# Editing an antibody Fv against a bacterial ABC transporter ATP-binding protein

The starting design is an antibody Fv that sits across loops, strands and a helix of an ABC transporter ATP-binding protein from Gammaproteobacteria, possibly just one domain of it.

Target: MPSPFLEIIELADGTVALRRPDEEGKPLLTIEFSEEARDFLQGNYVEVAKAMISTGMQMAGQIMEEDPDLEFDEHRVLH

Starting design: VH: EVKLLESGPGLVQPSQTLSLTCTVSGFSLKHYVDSWVRQPPGKGLEWIAAITNKGSPYYNSALKSRLSINRDTSKSQVFLKMNSLQTEDTAIYFCTRIVLLRSRSYWGPGTMVTVSS VL: DIQMTQSPPSLSASLGDKVTITCQASQDLYFQLAWYQQKPGKAPRQLIRYIPSLLLGTPSRFSGSGSGRDFSFSISNVASEDIASYYCLQLRDGMTFGAGTKLEIK

This is the structural model for those sequences.
Amino acid sequence: MPSPFLEIIELADGTVALRRPDEEGKPLLTIEFSEEARDFLQGNYVEVAKAMISTGMQMAGQIMEEDPDLEFDEHRVLH
Amino acid sequence: EVKLLESGPGLVQPSQTLSLTCTVSGFSLKHYVDSWVRQPPGKGLEWIAAITNKGSPYYNSALKSRLSINRDTSKSQVFLKMNSLQTEDTAIYFCTRIVLLRSRSYWGPGTMVTVSS
Amino acid sequence: DIQMTQSPPSLSASLGDKVTITCQASQDLYFQLAWYQQKPGKAPRQLIRYIPSLLLGTPSRFSGSGSGRDFSFSISNVASEDIASYYCLQLRDGMTFGAGTKLEIK
Repeated sequence: MPSPFLEIIELADGTVALRRPDEEGKPLLTIEFSEEARDFLQGNYVEVAKAMISTGMQMAGQIMEEDPDLEFDEHRVLH
Repeated sequence: EVKLLESGPGLVQPSQTLSLTCTVSGFSLKHYVDSWVRQPPGKGLEWIAAITNKGSPYYNSALKSRLSINRDTSKSQVFLKMNSLQTEDTAIYFCTRIVLLRSRSYWGPGTMVTVSS
Repeated sequence: DIQMTQSPPSLSASLGDKVTITCQASQDLYFQLAWYQQKPGKAPRQLIRYIPSLLLGTPSRFSGSGSGRDFSFSISNVASEDIASYYCLQLRDGMTFGAGTKLEIK
């Protein structure tokens, strides 16, 4: 079911992605496991990727909190 | 700073259609979701509908048959229509914008809608 | 649809207490759970971006923790300005608020 917010999805090739709603461009992040890693993780690689994305997003939020200029500069354009 | 302001009719009669407008001004990132959230007097918050910056609408499944959300990007406005109003639709209606990635929300002050004969 | 069960519905605390509010989701929310404060007559105010990330301006005595389906929100050293209702919000699939917790100071 589509969401108006960020989504964690599995793509057709087994890649796991974080994307925006109405995804028409590149995902924000993709995780692709090698064939060897998928064999090692078996059916669990999708859930492993989801946990990696979740942890990364929580860490990114903490980084923003520790740097107030990042929070206030969200509208600035870099040249 | 993102600012939101709701406007609506105040008092409406049962069976009529509610039309609400949210006017958004100030800075914003390119990727956001605008939502309507209501709060009946003395009760909790209930999400109603959302529309993305690309115009895709999303609805609370319990209310979907009565709802329509639209926008006019040239005027920075978001519109909500709710058909077949009943007294239990009496609530404060808030407009809110969530900026994706930062997950930072901005809220209007809300507008009271009373559904009464 | 994702269901959110928030408890307790109300709390009474003394100044300086630590209080804890919980939310349980019907599905894994990954990172997509936020916490809001609403004072009487005001619009909700976001306190936590996603757990555990506080928004700028949120006092450090507020905290959020949890993962998967089980989440907690705590206020250490409760102060009179903390009198409010508190809501969790899931953003994984649409938006679902918890039923809210009203905090009062006794």

Binder residues carry VH or VL and are numbered sequentially along each chain, and unprefixed residues are the target's. All structures and outcomes here are computed rather than measured.

The target's N-terminal loop lies between the two chains, with F5 surrounded by VH V33, VH I98, VH L100, VL L91 and VL M95. CDR-H2 meets P4 and D22, while the CDR-H3 arginines reach acidic residues near the C-terminus. VL F31 lies against L6, I8, L18, S54 and M57, and CDR-L2 follows the helix to Q62.

## VH Y58E

VH Y58 rests on P2, S3 and P4 and hydrogen bonds to D22. With glutamate there, the Fv is predicted to bind more loosely. The variant cannot be placed reliably, but losing a ring against the prolines and bringing an acid near D22 are both plausible costs.

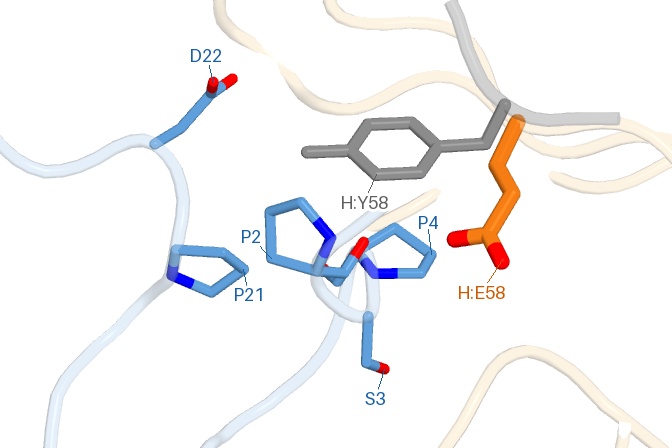
VH Y58E beside P2, S3, P4, P21 and D22, with the old side chain gray, the new one orange and target residues blue. Only one of the repeated predictions is pictured each time, with dashes for its possible hydrogen bonds; the text counts only contacts that most of the models share.

## VH Y106N

VH Y106, in CDR-H3, makes no consistent target contact. Relative to the parent sequence, asparagine is likely very detrimental to binding. No dependable pose emerges, and direct contacts don't explain the loss. The tyrosine may support the loop or the pairing of the chains.

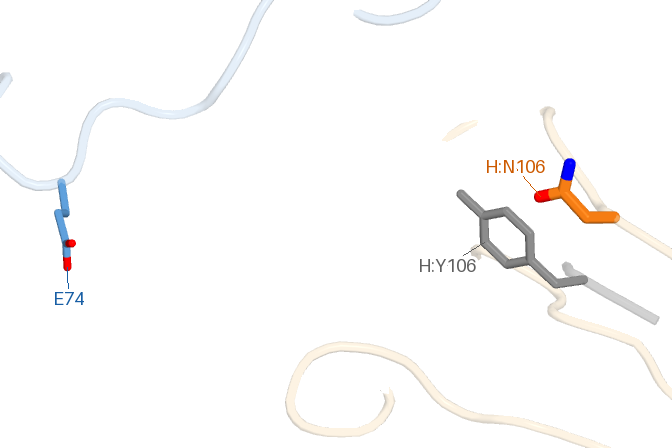
VH Y106N with target E74.

## VH T52A

VH T52 touches P4, P21 and D22, hydrogen bonding to the last. On this prediction, alanine would leave binding about the same, and it is not kept. It touches only P21, but the backbones of VH K54 and VH S56 gain hydrogen bonds to D22, which may compensate.

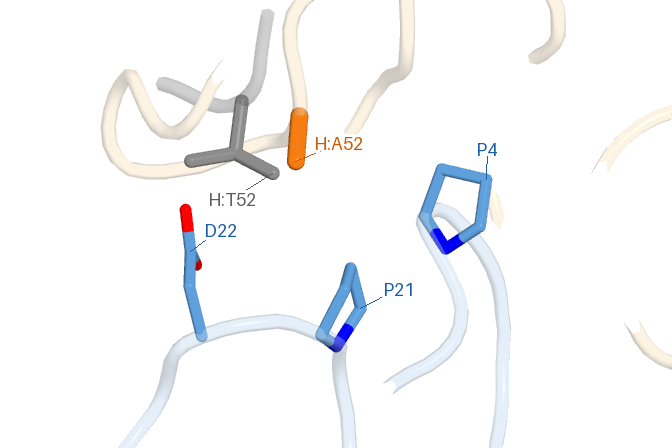
VH T52A with P4, P21 and D22.

## VH V33Y

VH V33 sits against P4 and F5. With tyrosine, the modelled grip on the target loosens. The variant's placement is uncertain, though a large ring probably crowds a space that suits valine.

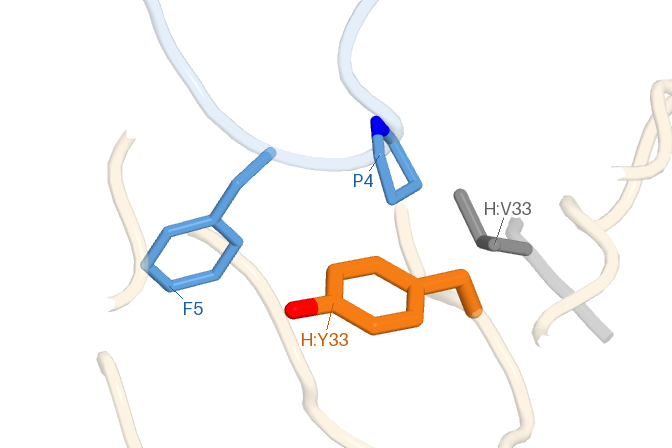
VH V33Y with P4 and F5.

## VH L100T

VH L100, in CDR-H3, contacts F5 and P21. The threonine variant's affinity is estimated to be higher than that of the parent sequence, so the edit is carried forward.

Threonine still touches F5 and adds a hydrogen bond to R20. Its methyl and hydroxyl seem suited to this boundary between nonpolar and charged surface. Elsewhere, VL Q32 settles against L6 and VL D93 against M1, while VH A50 loses P4, VH T52 loses P21 and VH R102 loses M64.

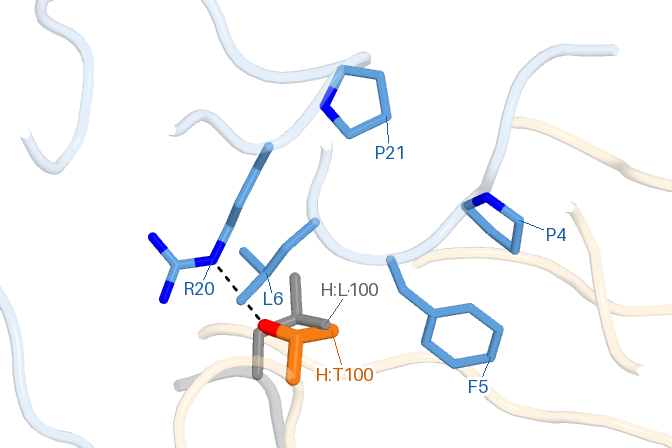
VH L100T with P4, F5, L6, R20 and P21.

## VH K30F/VL Y30S/VL F31Y

VH K30 has no lasting contact. VL Y30 touches I8 and hydrogen bonds to K50, while VL F31 occupies the patch between strands and helix, its backbone bonded to S54. With all three edits, the Fv is expected to bind much more loosely.

There is no trustworthy pose, and the edits cannot be separated. Removing the VL Y30 ring or pushing a hydroxyl into the largely nonpolar patch could each hurt.

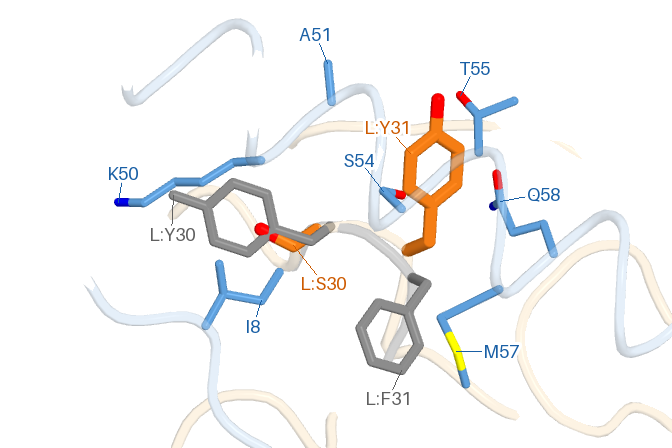
VL Y30S and VL F31Y laid onto the earlier design's pose, with I8, K50, A51, S54, T55, M57 and Q58.

## VL D93S

VL D93, in CDR-L3, leans on M1. Serine here is likely to be strongly detrimental to binding, and the pose is unresolved. The modest M1 contact does not readily explain so large an effect.

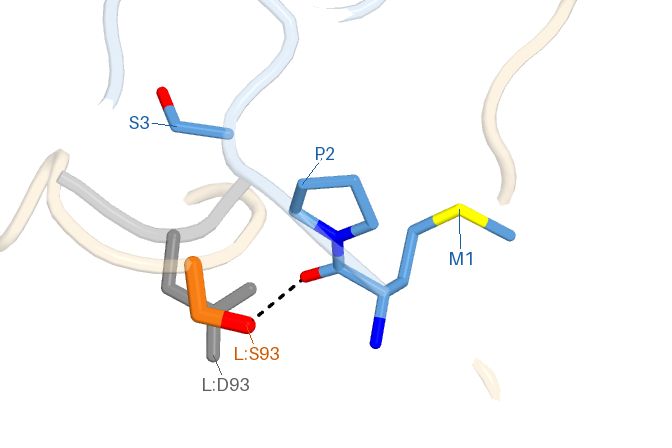
VL D93S with M1, P2 and S3.

## VH I98T

VH I98 forms part of the hydrophobic wall around F5. On this prediction, threonine would make binding much weaker. No clear pose results, but a smaller, more polar side chain presumably covers the phenyl ring less well.

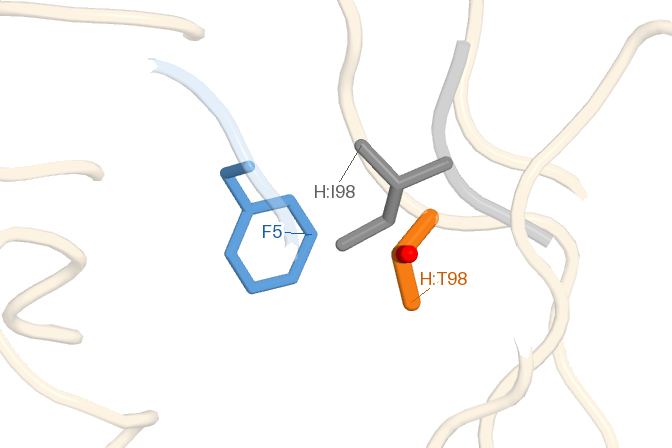
VH I98T laid onto the earlier design's pose, with F5.

## VL L91F

VL L91 also touches F5, and its backbone hydrogen bonds to S3. The phenylalanine variant's computed grip loosens sharply. Its position is poorly defined, but since the residue stays hydrophobic, size or shape is the likely problem.

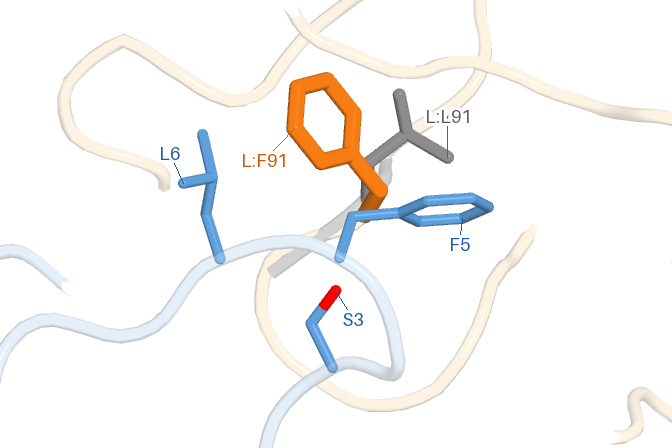
VL L91F with S3, F5 and L6.

## VH F27W

VH F27, initially against H75, only grazes D69 in the parent sequence. With tryptophan, affinity is estimated to be lower. The larger ring finds no stable contact, so the interface offers little explanation, though it may disturb CDR-H1.

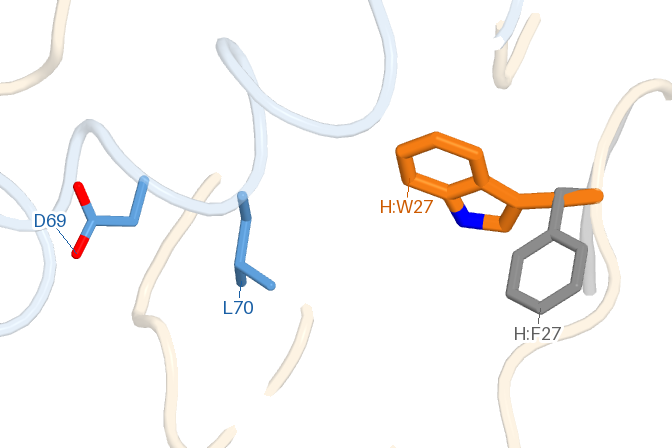
VH F27W with D69 and L70.

## VH I98R

This edit replaces the isoleucine against F5 with arginine. The Fv is then predicted to bind far more loosely. The complex has no well-defined arrangement, and a long, charged side chain is probably hard to accommodate in this nonpolar pocket.

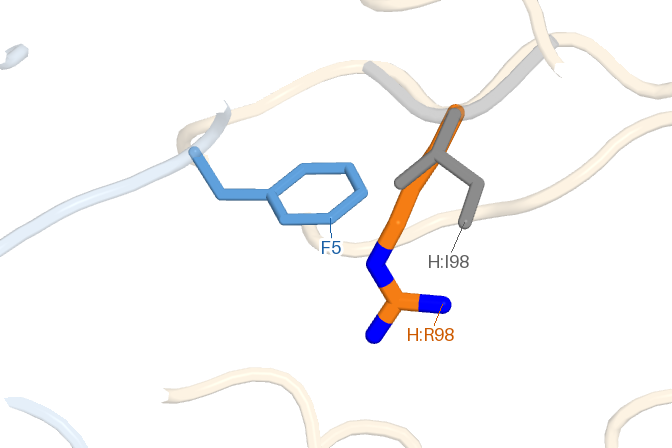
VH I98R with F5.

## VL P52N

VL P52, in CDR-L2, rests against Q62 on the helix. Asparagine is likely beneficial for binding, and it joins VH L100T in the parent sequence.

The new residue hydrogen bonds to Q58 and Q62. An amide can both donate and accept, which plausibly suits these glutamines better than proline does. VL I51 trades its backbone bond to Q58 for packing, the VL Y30 backbone bonds to S54, and VH R102 regains M64.

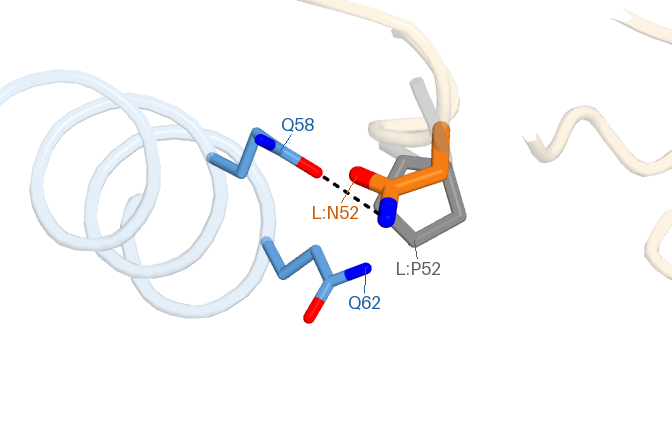
VL P52N with Q58 and Q62.

## VH Y58M/VL Q32H/VL L91Y

All three positions hold the N-terminal loop. VH Y58 covers P2 through P4, VL Q32 touches L6 and bonds to its backbone, and VL L91 meets S3 and F5. Together, the edits are predicted to make binding much weaker.

No reliable pose is found, and no single edit can be blamed. Crowding by a ring at VL 91 would, however, agree with the phenylalanine variant.

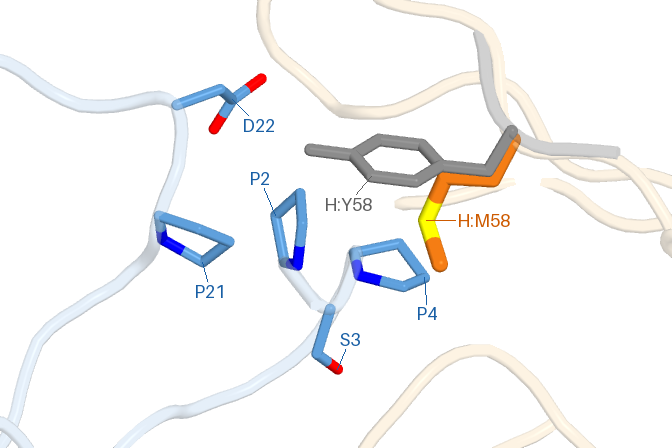
VH Y58M laid onto the earlier design's pose, with P2, S3, P4, P21 and D22.

## VH I98T with VL N52 in place

VH I98 still contacts F5 in the updated parent sequence. With threonine, the modelled grip again loosens greatly. The new side chain does touch F5, but the pose shifts, and R20 loses both its contact with VH H31 and its hydrogen bond with VH T100. Isoleucine may therefore help set how the whole Fv sits.

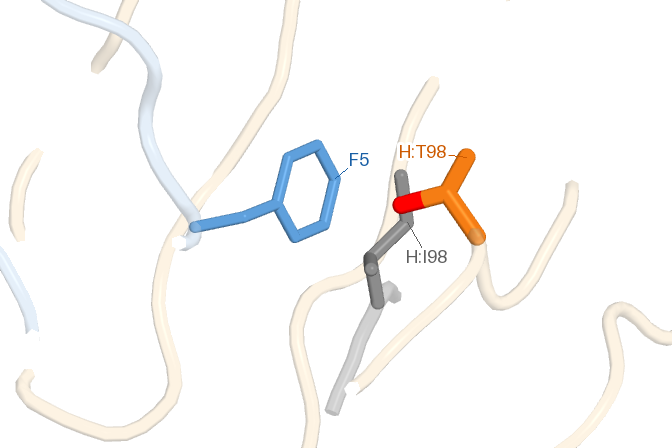
VH I98T with F5.

## VH R104K

VH R104 now forms a salt bridge with E66. The lysine variant's affinity is estimated to be close to that of the parent sequence, which keeps arginine. Lysine pairs with D67 instead, VH Y106 gains a hydrogen bond to D69, and VH R102 loses M64. This acidic loop seems to offer either cation a partner.

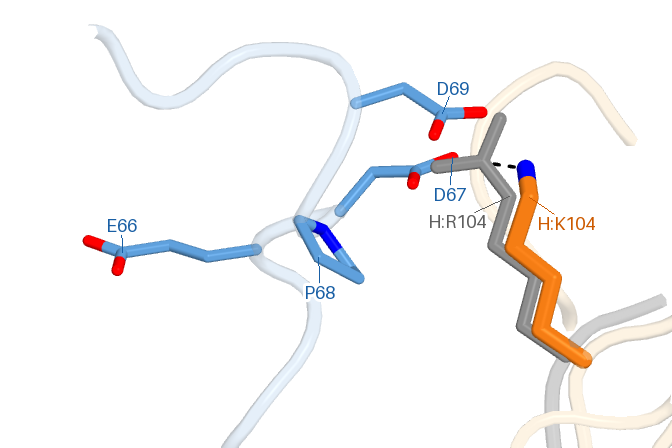
VH R104K with E66, D67, P68 and D69.

## VH L29E/VL R92Q/VL D93S

VH L29 has no persistent contact in the parent sequence, the VL R92 backbone bonds to S3, and VL D93 touches M1. With these edits, the Fv is predicted to bind more tightly, and all are kept.

The contacts don't explain the gain. VH E29 has no regular partner, VL Q92 only brushes S3, VL S93 skims M1 and S3, and VL F31 loses its backbone bond to S54. VL D93S alone fared very poorly in an earlier parent sequence, so context evidently matters. Removing the adjacent positive and negative charges together may preserve the loop's balance, but no variant isolates that.

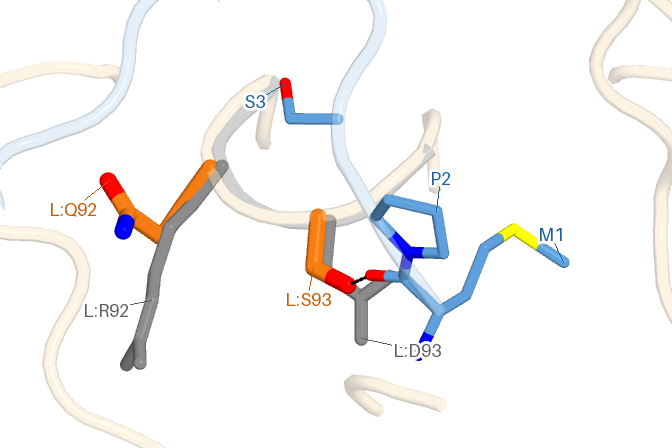
VL R92Q and VL D93S with M1, P2 and S3.

## The final design and what the target wants

The best design carries VH L29E/L100T and VL P52N/R92Q/D93S. It is predicted to bind far better than the start, with moderate confidence in the modelled interface.

Final design: VH: EVKLLESGPGLVQPSQTLSLTCTVSGFSEKHYVDSWVRQPPGKGLEWIAAITNKGSPYYNSALKSRLSINRDTSKSQVFLKMNSLQTEDTAIYFCTRIVTLRSRSYWGPGTMVTVSS VL: DIQMTQSPPSLSASLGDKVTITCQASQDLYFQLAWYQQKPGKAPRQLIRYINSLLLGTPSRFSGSGSGRDFSFSISNVASEDIASYYCLQLQSGMTFGAGTKLEIK

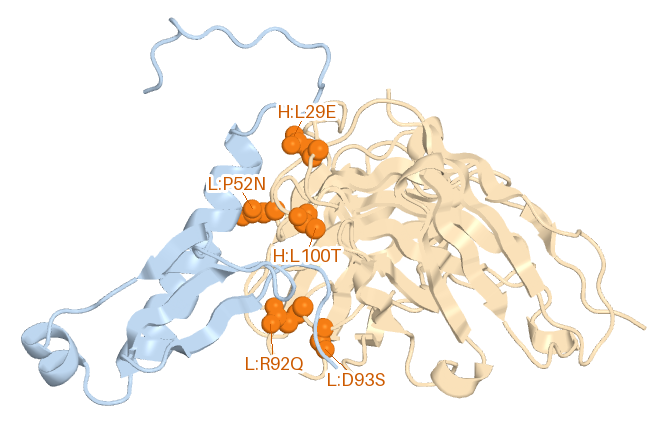
The final complex, with the target pale blue, the binder pale orange and side chains that differ from the start as orange spheres.

The predictions favor a close-fitting aliphatic pocket for F5, built from VH V33, VH I98, VL L91 and VL M95. They favor keeping the aromatic VH Y58 over P2 through P4 and, on evidence from combined edits only, VL Y30 and VL F31 between strands and helix. Small polar residues suit the places where hydrogen-bond partners lie, with VH T100 at R20 and VL N52 at Q58. VH 52 tolerates alanine, and VH 104 accepts either arginine or lysine.

They argue against larger rings at VH 27, VH 33 or VL 91, polarity or charge at VH 98, and an acid at VH 58. They also favor retaining VH Y106 despite its lack of regular contact, and support serine at VL 93 only alongside its companion edits.